# Reading a nanobody interface, one candidate at a time

The target is a bacterial protein containing a pyridoxamine 5'-phosphate oxidase N-terminal domain. The binder, a nanobody, is modelled against a site formed by a helical stretch and its neighbouring loops.

Target sequence: MTDIHAKALSLLNERFGKDSLISLATLDGKRPSVRIVNSYYENGSFYTITYSQSNKIKEIHNNPEVALCGEWFSGHGFAEDLGYILDSKNMNLMSKLTDVFSSWYHNGHIDETDPNTCLLQIKLTDCVLFSNGTKYEIDF

Starting nanobody: EVQLVESGGGLVQPGRSLTLSCAASGFTVSNRVMGWYRQAPGKQRELVAAITTKGTYYADSVKGRFTISRDNAKNSIYLQMNSLRPEDTALYYCAAMLSKGQFPYWGQGTQVTVSS

The two are predicted to dock like this:
């Protein structure tokens, strides 16, 4: 891993390793759809809490290729529906996310007893970010 | 120190009932997401029931037979298991999702065996 690559990963963590708004683009056939989601970046992936019957999840089940856009950042990845937030495999990450998203997680929008409340992982394949006039390109 | 101690498991005949208990220490059970999970030999651990501030959740395989409850005075949660079936045989775990910077906590488990 080069110094430039390590710095780029550090910038990703600094910028997105917290509750961040990103635009998530999915494919509805050949037509793109996009919406803003609250997300948390860790170790090559963005995570968001969403609804299993939403259009984004239906589109991802059909085609997992996605694009992301955020603060001086764009990237590509594959999205995976990790299922119900209280599934045993999700408990460690959900414990972290309830803290990360604490400004809104408990305000009534999340129903933890609804099995349609699901965790979405977006694994980056590549991205570009800009910092202080420098372009960073990352392959994962 | 956070601890969750399960009890109440045992060997029972099909159609009978058991009550599992989970005593918590190091935190209060009120206003927490807590649940009962089970793991049968060779299978993945699965969520059986959960209790939150908004209500309860039950897996389809146990709906109408199992009831999760919370007793704040005893700092405990319970799983009332009625009409037990051989497929309910598993090691049953209590779990808590604690707020702010903490990992989930798991108990050691209590064995339930349903066999004639």
């Amino acid at each position: 891993m080069t110094d430039i690559h390590a710095k780029a990963l550090s910038l990703l963590n600094e910028r997105f390793g917290k509750d961040s708004l990103i635009s998530l683009a999915t494919l509805d056939g050949k037509r793109p759809s996009v919406r803003i989601v609250n997300s948390y970046y860790e170790n090559g992936s963005f995570y968001t809490i969403t609804y299993s019957q939403s259009n984004k999840i239906k589109e991802i089940h059909n085609n997992p290729e996605v694009a992301l856009c955020g603060e001086w950042f764009s990237g590509h990845g594959f999205a995976e529906d990790l299922g119900y937030i209280l599934d045993s495999k999700n408990m460690n990450l959900m414990s972290k996310l309830t803290d990360v998203f604490s400004s809104w997680y408990h305000n009534g929008h999340i129903d933890e007893t609804d099995p349609n409340t699901c965790l979405l992982q977006i694994k980056l394949t590549d991205c570009v970010l800009f910092s202080n006039g420098t372009k960073y390109e990352i392959d994962f | 120190e956070v601890q969750l101690v399960e009890s109440g498991g045992g060997l029972v005949q099909p159609g009978r009932s058991l009550t599992l208990s989970c005593a918590a220490s190091g935190f209060t059970v009120s206003n927490r997401v807590m649940g009962w999970y089970r793991q049968a030999p060779g299978k993945q651990r699965e969520l059986v029931a959960a209790i939150t501030t908004k209500g309860t959740y039950y897996a389809d395989s146990v709906k109408g037979r199992f009831t999760i409850s919370r007793d704040n005075a005893k700092n405990s949660i319970y799983l009332q298991m009625n009409s037990l079936r051989p497929e309910d045989t598993a090691l049953y775990y209590c779990a808590a999702m604690l707020s702010k910077g903490q990992f989930p906590y798991w108990g050691q488990g209590t064995q339930v065996t349903v066999s004639s």

Residues are numbered sequentially along each chain, not by an antibody scheme. Every structure and outcome here comes from a computer prediction, not a laboratory measurement.

At the start, the nanobody's framework lies against target residues Tyr84, Leu86, Ser88 and Met91. Among its three binding loops, CDR1 meets the target's Leu86 and Glu112, CDR2 faces the target loop from Gly108 to Pro115, and CDR3 rests on the helix around the target's Ser95. Each candidate is built from the reference, the best design so far, and compared with it.

## CDR1, CDR2 and the loops they face

The first candidate has glutamate in place of Ala50, a CDR2 residue that only grazes the target's Leu86. It is far inferior by the score and is set aside. No reliable pose emerges, so any explanation is tentative, but a long, charged side chain may be hard to accommodate beside a leucine.

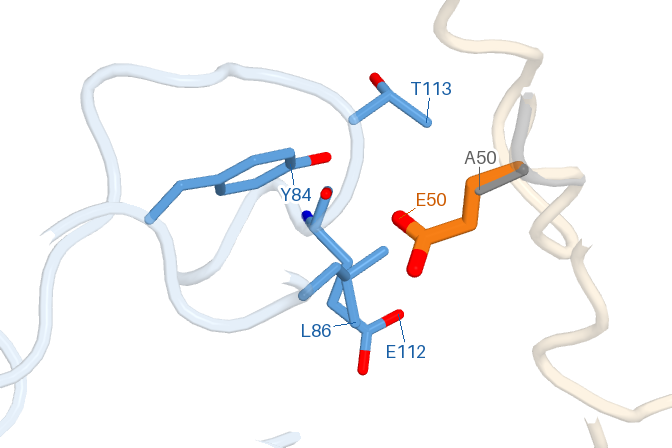
Glutamate (orange) in place of Ala50 (gray), laid onto the reference pose, with target residues Tyr84, Leu86, Glu112 and Thr113 in blue. Each close-up shows one of several predicted models, with close polar atoms joined by dashes; the discussion ignores those that don't recur across predictions.

Next comes glycine in place of Thr52, which rests against the target's Thr113. The candidate is a better predicted binder and becomes the reference. Gly52 hardly reaches that threonine, so the gain may come from relieved crowding or a freer CDR2 backbone.

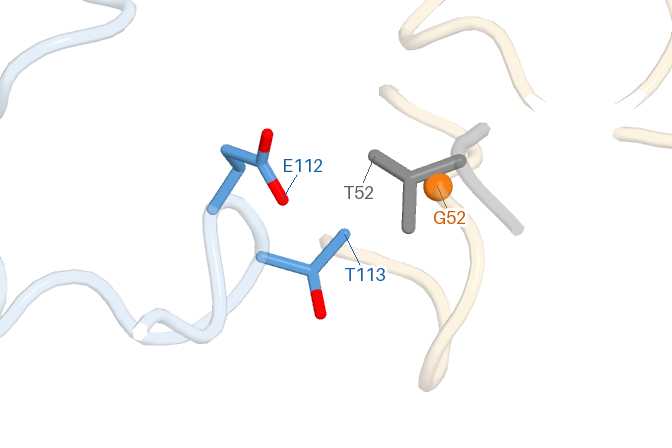
Glycine in place of Thr52, beside the target's Glu112 and Thr113.

In CDR1, Val33 sits against the target's Leu86 and Glu112. Tyrosine in place of Val33 is predicted to be very harmful, and valine stays. The ring still meets the leucine but loses the glutamate, which suggests that it is too large to settle between them.

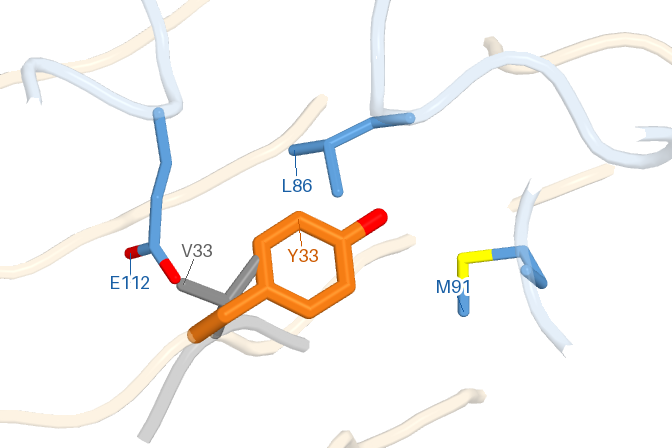
Tyrosine in place of Val33, with target residues Leu86, Met91 and Glu112.

Another candidate pairs arginine in place of Lys54 with alanine in place of Gly55. The lysine hydrogen-bonds to the backbone of the target's Gly108 and lies against that residue and Asp111, while the glycine brushes the target's Thr113. The pair is far inferior by the score and is dropped. Arg54 finds no lasting contact, and Ala55 still only skims the threonine. Elsewhere, the nanobody's Val33, Met97 and Lys100 lose their respective contacts with the target's Leu86, Met94 and Asp99. This candidate alone cannot show which substitution is responsible.

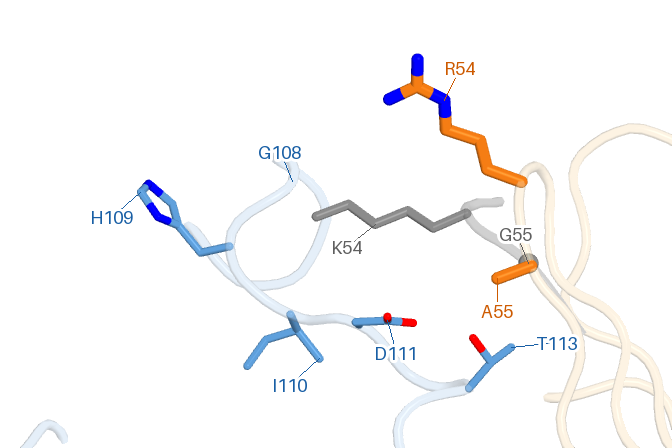
Arginine in place of Lys54 and alanine in place of Gly55, with the target's Gly108 to Asp111 and Thr113.

Alanine in place of Gly55 now appears alone, altering the residue that brushes the target's Thr113. The result is a much poorer predicted binder, so glycine remains. The nanobody has no dependable pose, and the alanine could be enough to explain the preceding result. Its methyl group may crowd or strain the loop while offering no polar interaction in return.

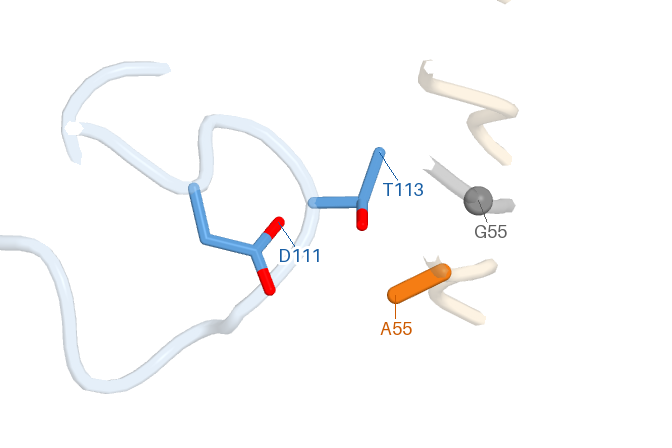
Alanine in place of Gly55, near the target's Asp111 and Thr113.

## Across the site, from loop to helix

One candidate combines asparagine in place of Tyr57 with tryptophan in place of Met97. The tyrosine lies across the target's Tyr84, Thr113 and Pro115, and the methionine against its Met91 and Met94. Together the substitutions are predicted to be very harmful, and neither is kept.

Asn57 hydrogen-bonds to the target's Tyr84 and retains the threonine but loses the proline, while Trp97 adds the target's Leu86 to the two methionines. The nanobody's Leu47 leaves that leucine, and its Lys100 and Gly101 lose backbone hydrogen bonds to the target's Asp99. Lost aromatic packing, added bulk or both could be the cause.

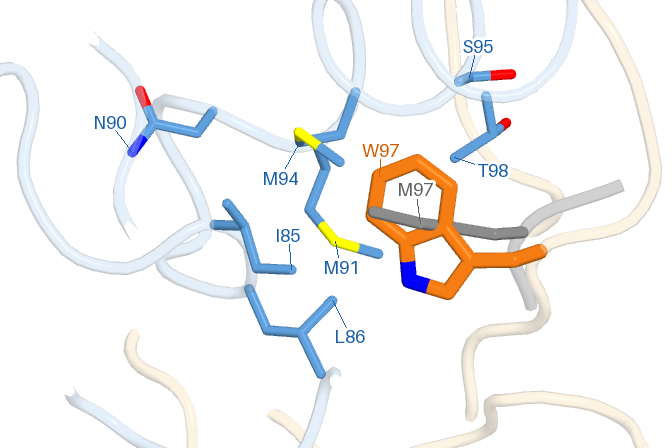
Tryptophan in place of Met97, among target residues including Leu86, Met91, Met94 and Ser95.

Asparagine in place of Lys54 changes the side chain that reaches the target's Gly108 and Asp111. This candidate is inferior by the score, and the reference stands. Asn54 holds no stable contact, and the CDR3 backbone bonds to the target's Asp99 disappear, although the nanobody's Met97 gains the target's Thr98. Asparagine is probably too short to anchor CDR2, and no new bond nearby compensates.

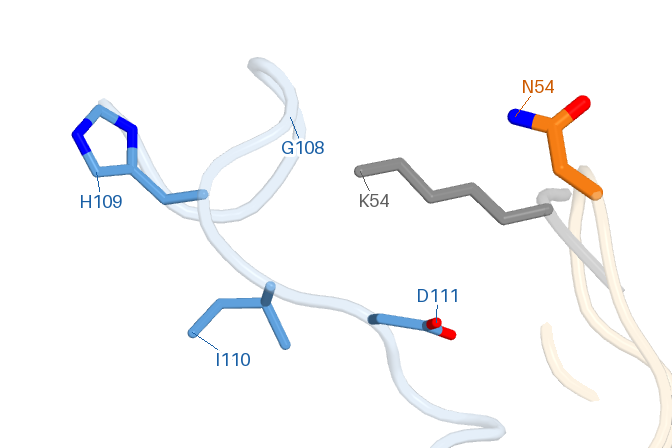
Asparagine in place of Lys54, facing the target's Gly108, His109, Ile110 and Asp111.

## CDR3 along the helix

The nanobody's Phe103 makes only glancing contact with the target's Asn92 and Ser95. Glycine in place of Phe103 is predicted to be helpful and joins Gly52 in the reference. The backbone of Gly103 hydrogen-bonds to the target's Ser95, while Gly101 gives up its bond to the target's Asp99. Removing a little-used ring may let the main chain settle closer to the helix.

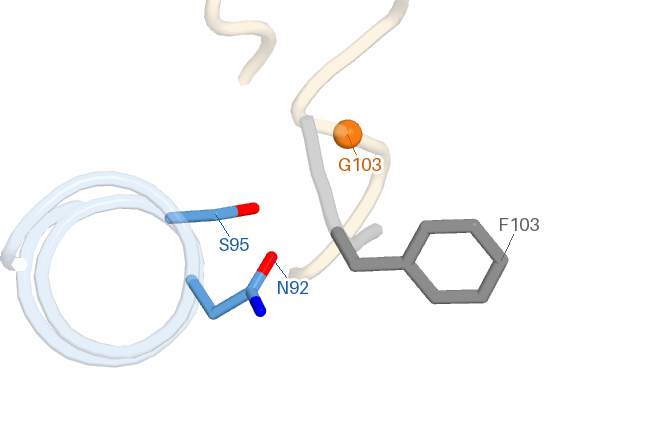
Glycine in place of Phe103, beside the target's Asn92 and Ser95.

Met97 of the nanobody now lies against the target's Met91, Met94 and Ser95. Isoleucine in place of Met97 is predicted to be harmless but brings no gain, so methionine stays. Isoleucine meets the same residues, suggesting that either medium-sized hydrophobic side chain can cover this patch.

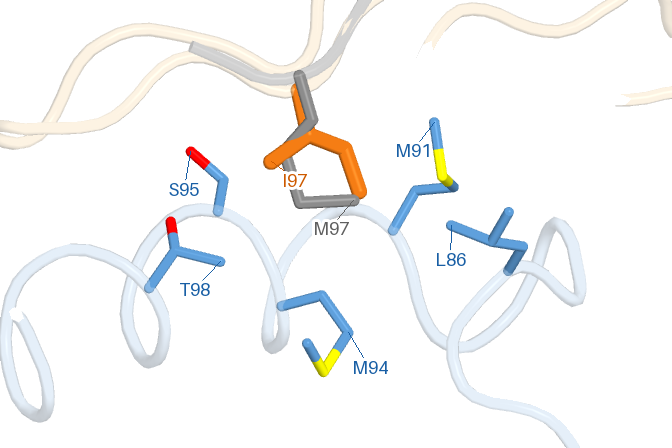
Isoleucine in place of Met97, with target residues Leu86, Met91, Met94, Ser95 and Thr98.

Proline in place of Gly103 alters the residue whose backbone bonds to the target's Ser95. This is a far poorer predicted binder and is discarded. The nanobody adopts a different pose, with Pro103 against the target's Met91 and the hydrogen bond gone. Proline restricts the backbone and lacks an amide hydrogen, either of which could upset the earlier arrangement.

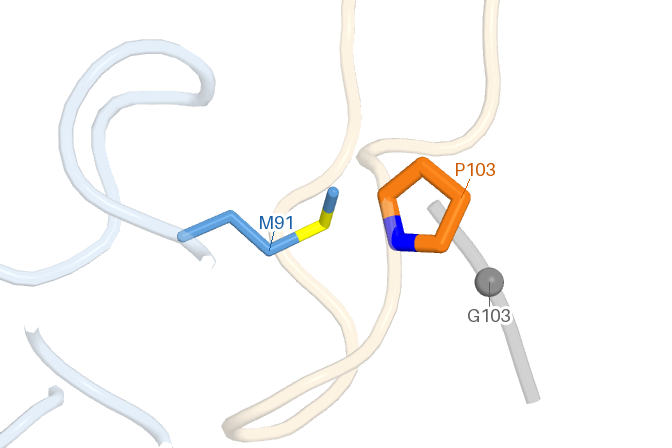
Proline in place of Gly103 near the target's Met91, with the reference laid onto the new pose.

The next candidate carries proline in place of Leu98 and arginine in place of Lys100. The leucine lightly touches the target's Ser95 and Thr98, and the lysine's backbone bonds to the target's Asp99. The candidate is superior by the score, and both substitutions enter the reference.

Pro98 nestles against the target's Met91, Met94 and Ser95. Arg100 rests on the target's His106 and makes a backbone hydrogen bond to it, while the backbone of Gly101 bonds to the target's Ser95 and Thr98. The nanobody's Met97 shifts from the target's Met94 to Leu86, and its Val33 and Tyr37 lose the target's Leu86 and Met91, respectively. CDR3 seems to fit the helix more closely, though neither substitution can be credited alone.

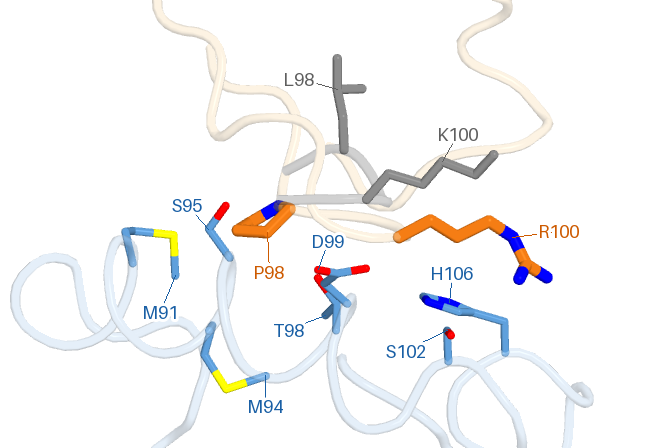
Proline in place of Leu98 and arginine in place of Lys100, with target residues including Met91, Met94, Ser95, Asp99 and His106.

## CDR2 and the target loop from Gly108 to Thr113

The nanobody's Thr56 has only slight contact with the target's Thr113. Lysine in place of Thr56 is about level by the score and is not adopted. The lysine is just as marginal a contact, so this side chain probably contributes little to the interface.

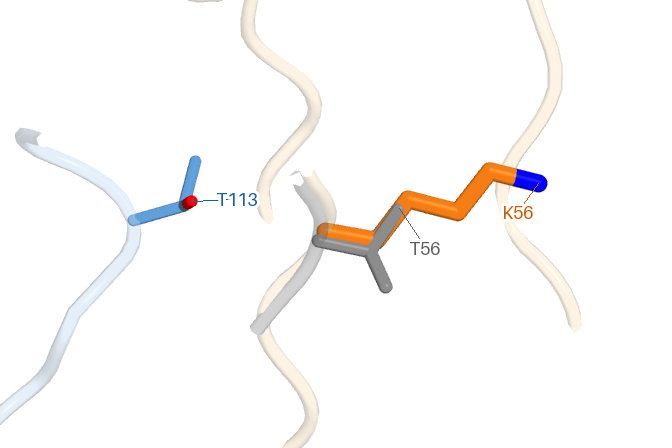
Lysine in place of Thr56, near the target's Thr113.

Arginine in place of Lys54 returns, this time alone. In the current reference, the lysine bonds to the backbone of the target's Gly108 and leans on its Asp111. The substitution is predicted to be neutral, and lysine is retained. Arginine reproduces both contacts, plausibly because it too is a long, positively charged hydrogen-bond donor.

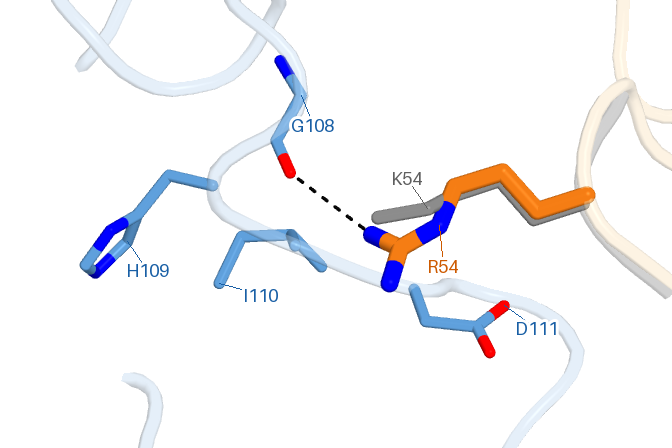
Arginine in place of Lys54, beside the target's Gly108 to Asp111.

Serine in place of Lys54 is then combined with serine in place of Gly55. The lysine holds the target's Gly108 and Asp111, and the glycine skims its Asp111 and Thr113. The candidate is a comparable predicted binder, leaving the reference unchanged. Ser54 has no persistent contact, but Ser55 hydrogen-bonds to the target's Thr113. That bond, which alanine's side chain cannot make, may offset the lost anchor, although the reference has also changed since alanine was tried.

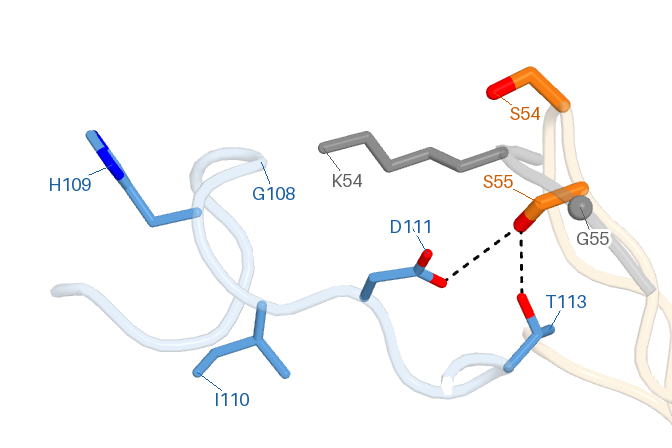
Serines in place of Lys54 and Gly55, with the target's Gly108 to Asp111 and Thr113.

## CDR3 beside the target's His106

The nanobody's Arg100 meets the target's His106 through both packing and a backbone hydrogen bond. Tyrosine in place of Arg100 is roughly equal by the score, so arginine stays. Tyr100 preserves both interactions and also reaches the target's Ser102, suggesting that positive charge is not essential here.

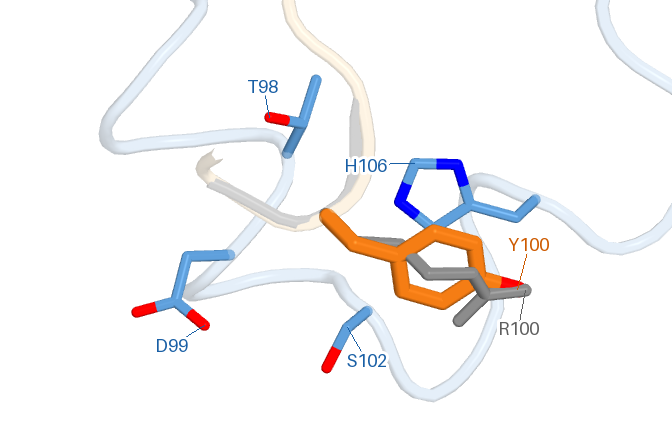
Tyrosine in place of Arg100, with target residues Thr98, Asp99, Ser102 and His106.

Methionine in place of Ser99 lengthens a side chain that scarcely reaches the target's Thr98 and His106. It is predicted to be harmless, without benefit, and is not carried forward. Met99 settles against the histidine, and the contacts do not explain why this brings no gain.

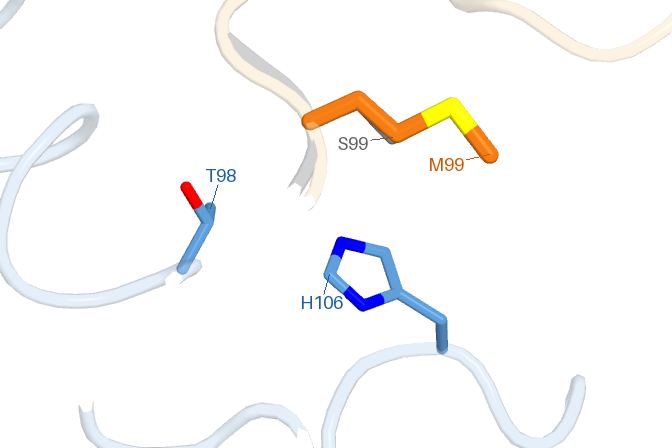
Methionine in place of Ser99, near the target's Thr98 and His106.

## The whole interface

The best design overall carries Gly52, Pro98, Arg100 and Gly103. It is a far better predicted binder than the starting nanobody, and its interface is modelled with confidence.

Final nanobody: EVQLVESGGGLVQPGRSLTLSCAASGFTVSNRVMGWYRQAPGKQRELVAAIGTKGTYYADSVKGRFTISRDNAKNSIYLQMNSLRPEDTALYYCAAMPSRGQGPYWGQGTQVTVSS

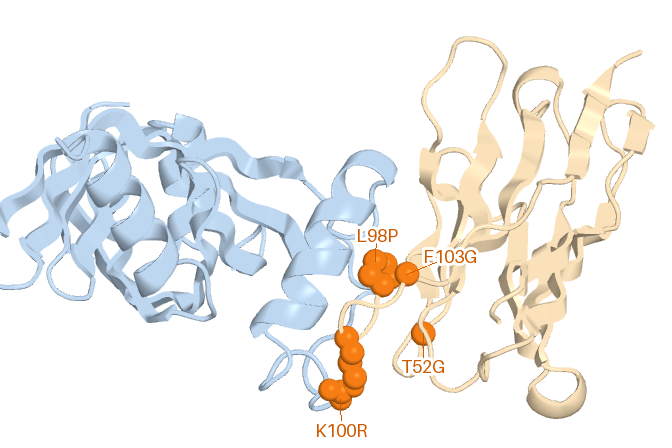
The final complex, with the target pale blue, the nanobody pale orange and the side chains that differ from the start as orange spheres.

The predictions favor a binder that covers the target's Tyr84, Leu86 and Ser88 with framework residues Tyr37, Arg45 and Leu47, none of which is varied here. Nearby they favor compact Val33 against the target's Glu112, and small residues at binder positions 50 and 52. Aromatic Tyr57 spans the target's Tyr84, Thr113 and Pro115, though its contribution is never isolated. CDR2 appears to need a polar hold on the target loop, from lysine or arginine at 54 or perhaps serine at 55.

In CDR3, the predictions favor a medium-sized hydrophobic residue at 97, Pro98 together with arginine or tyrosine at 100, and glycine at 103, whose backbone joins that of Gly101 in bonding to the helix. They disfavor glutamate at 50, tyrosine at 33, asparagine at 54, alanine at 55, proline at 103, and Asn57 combined with Trp97.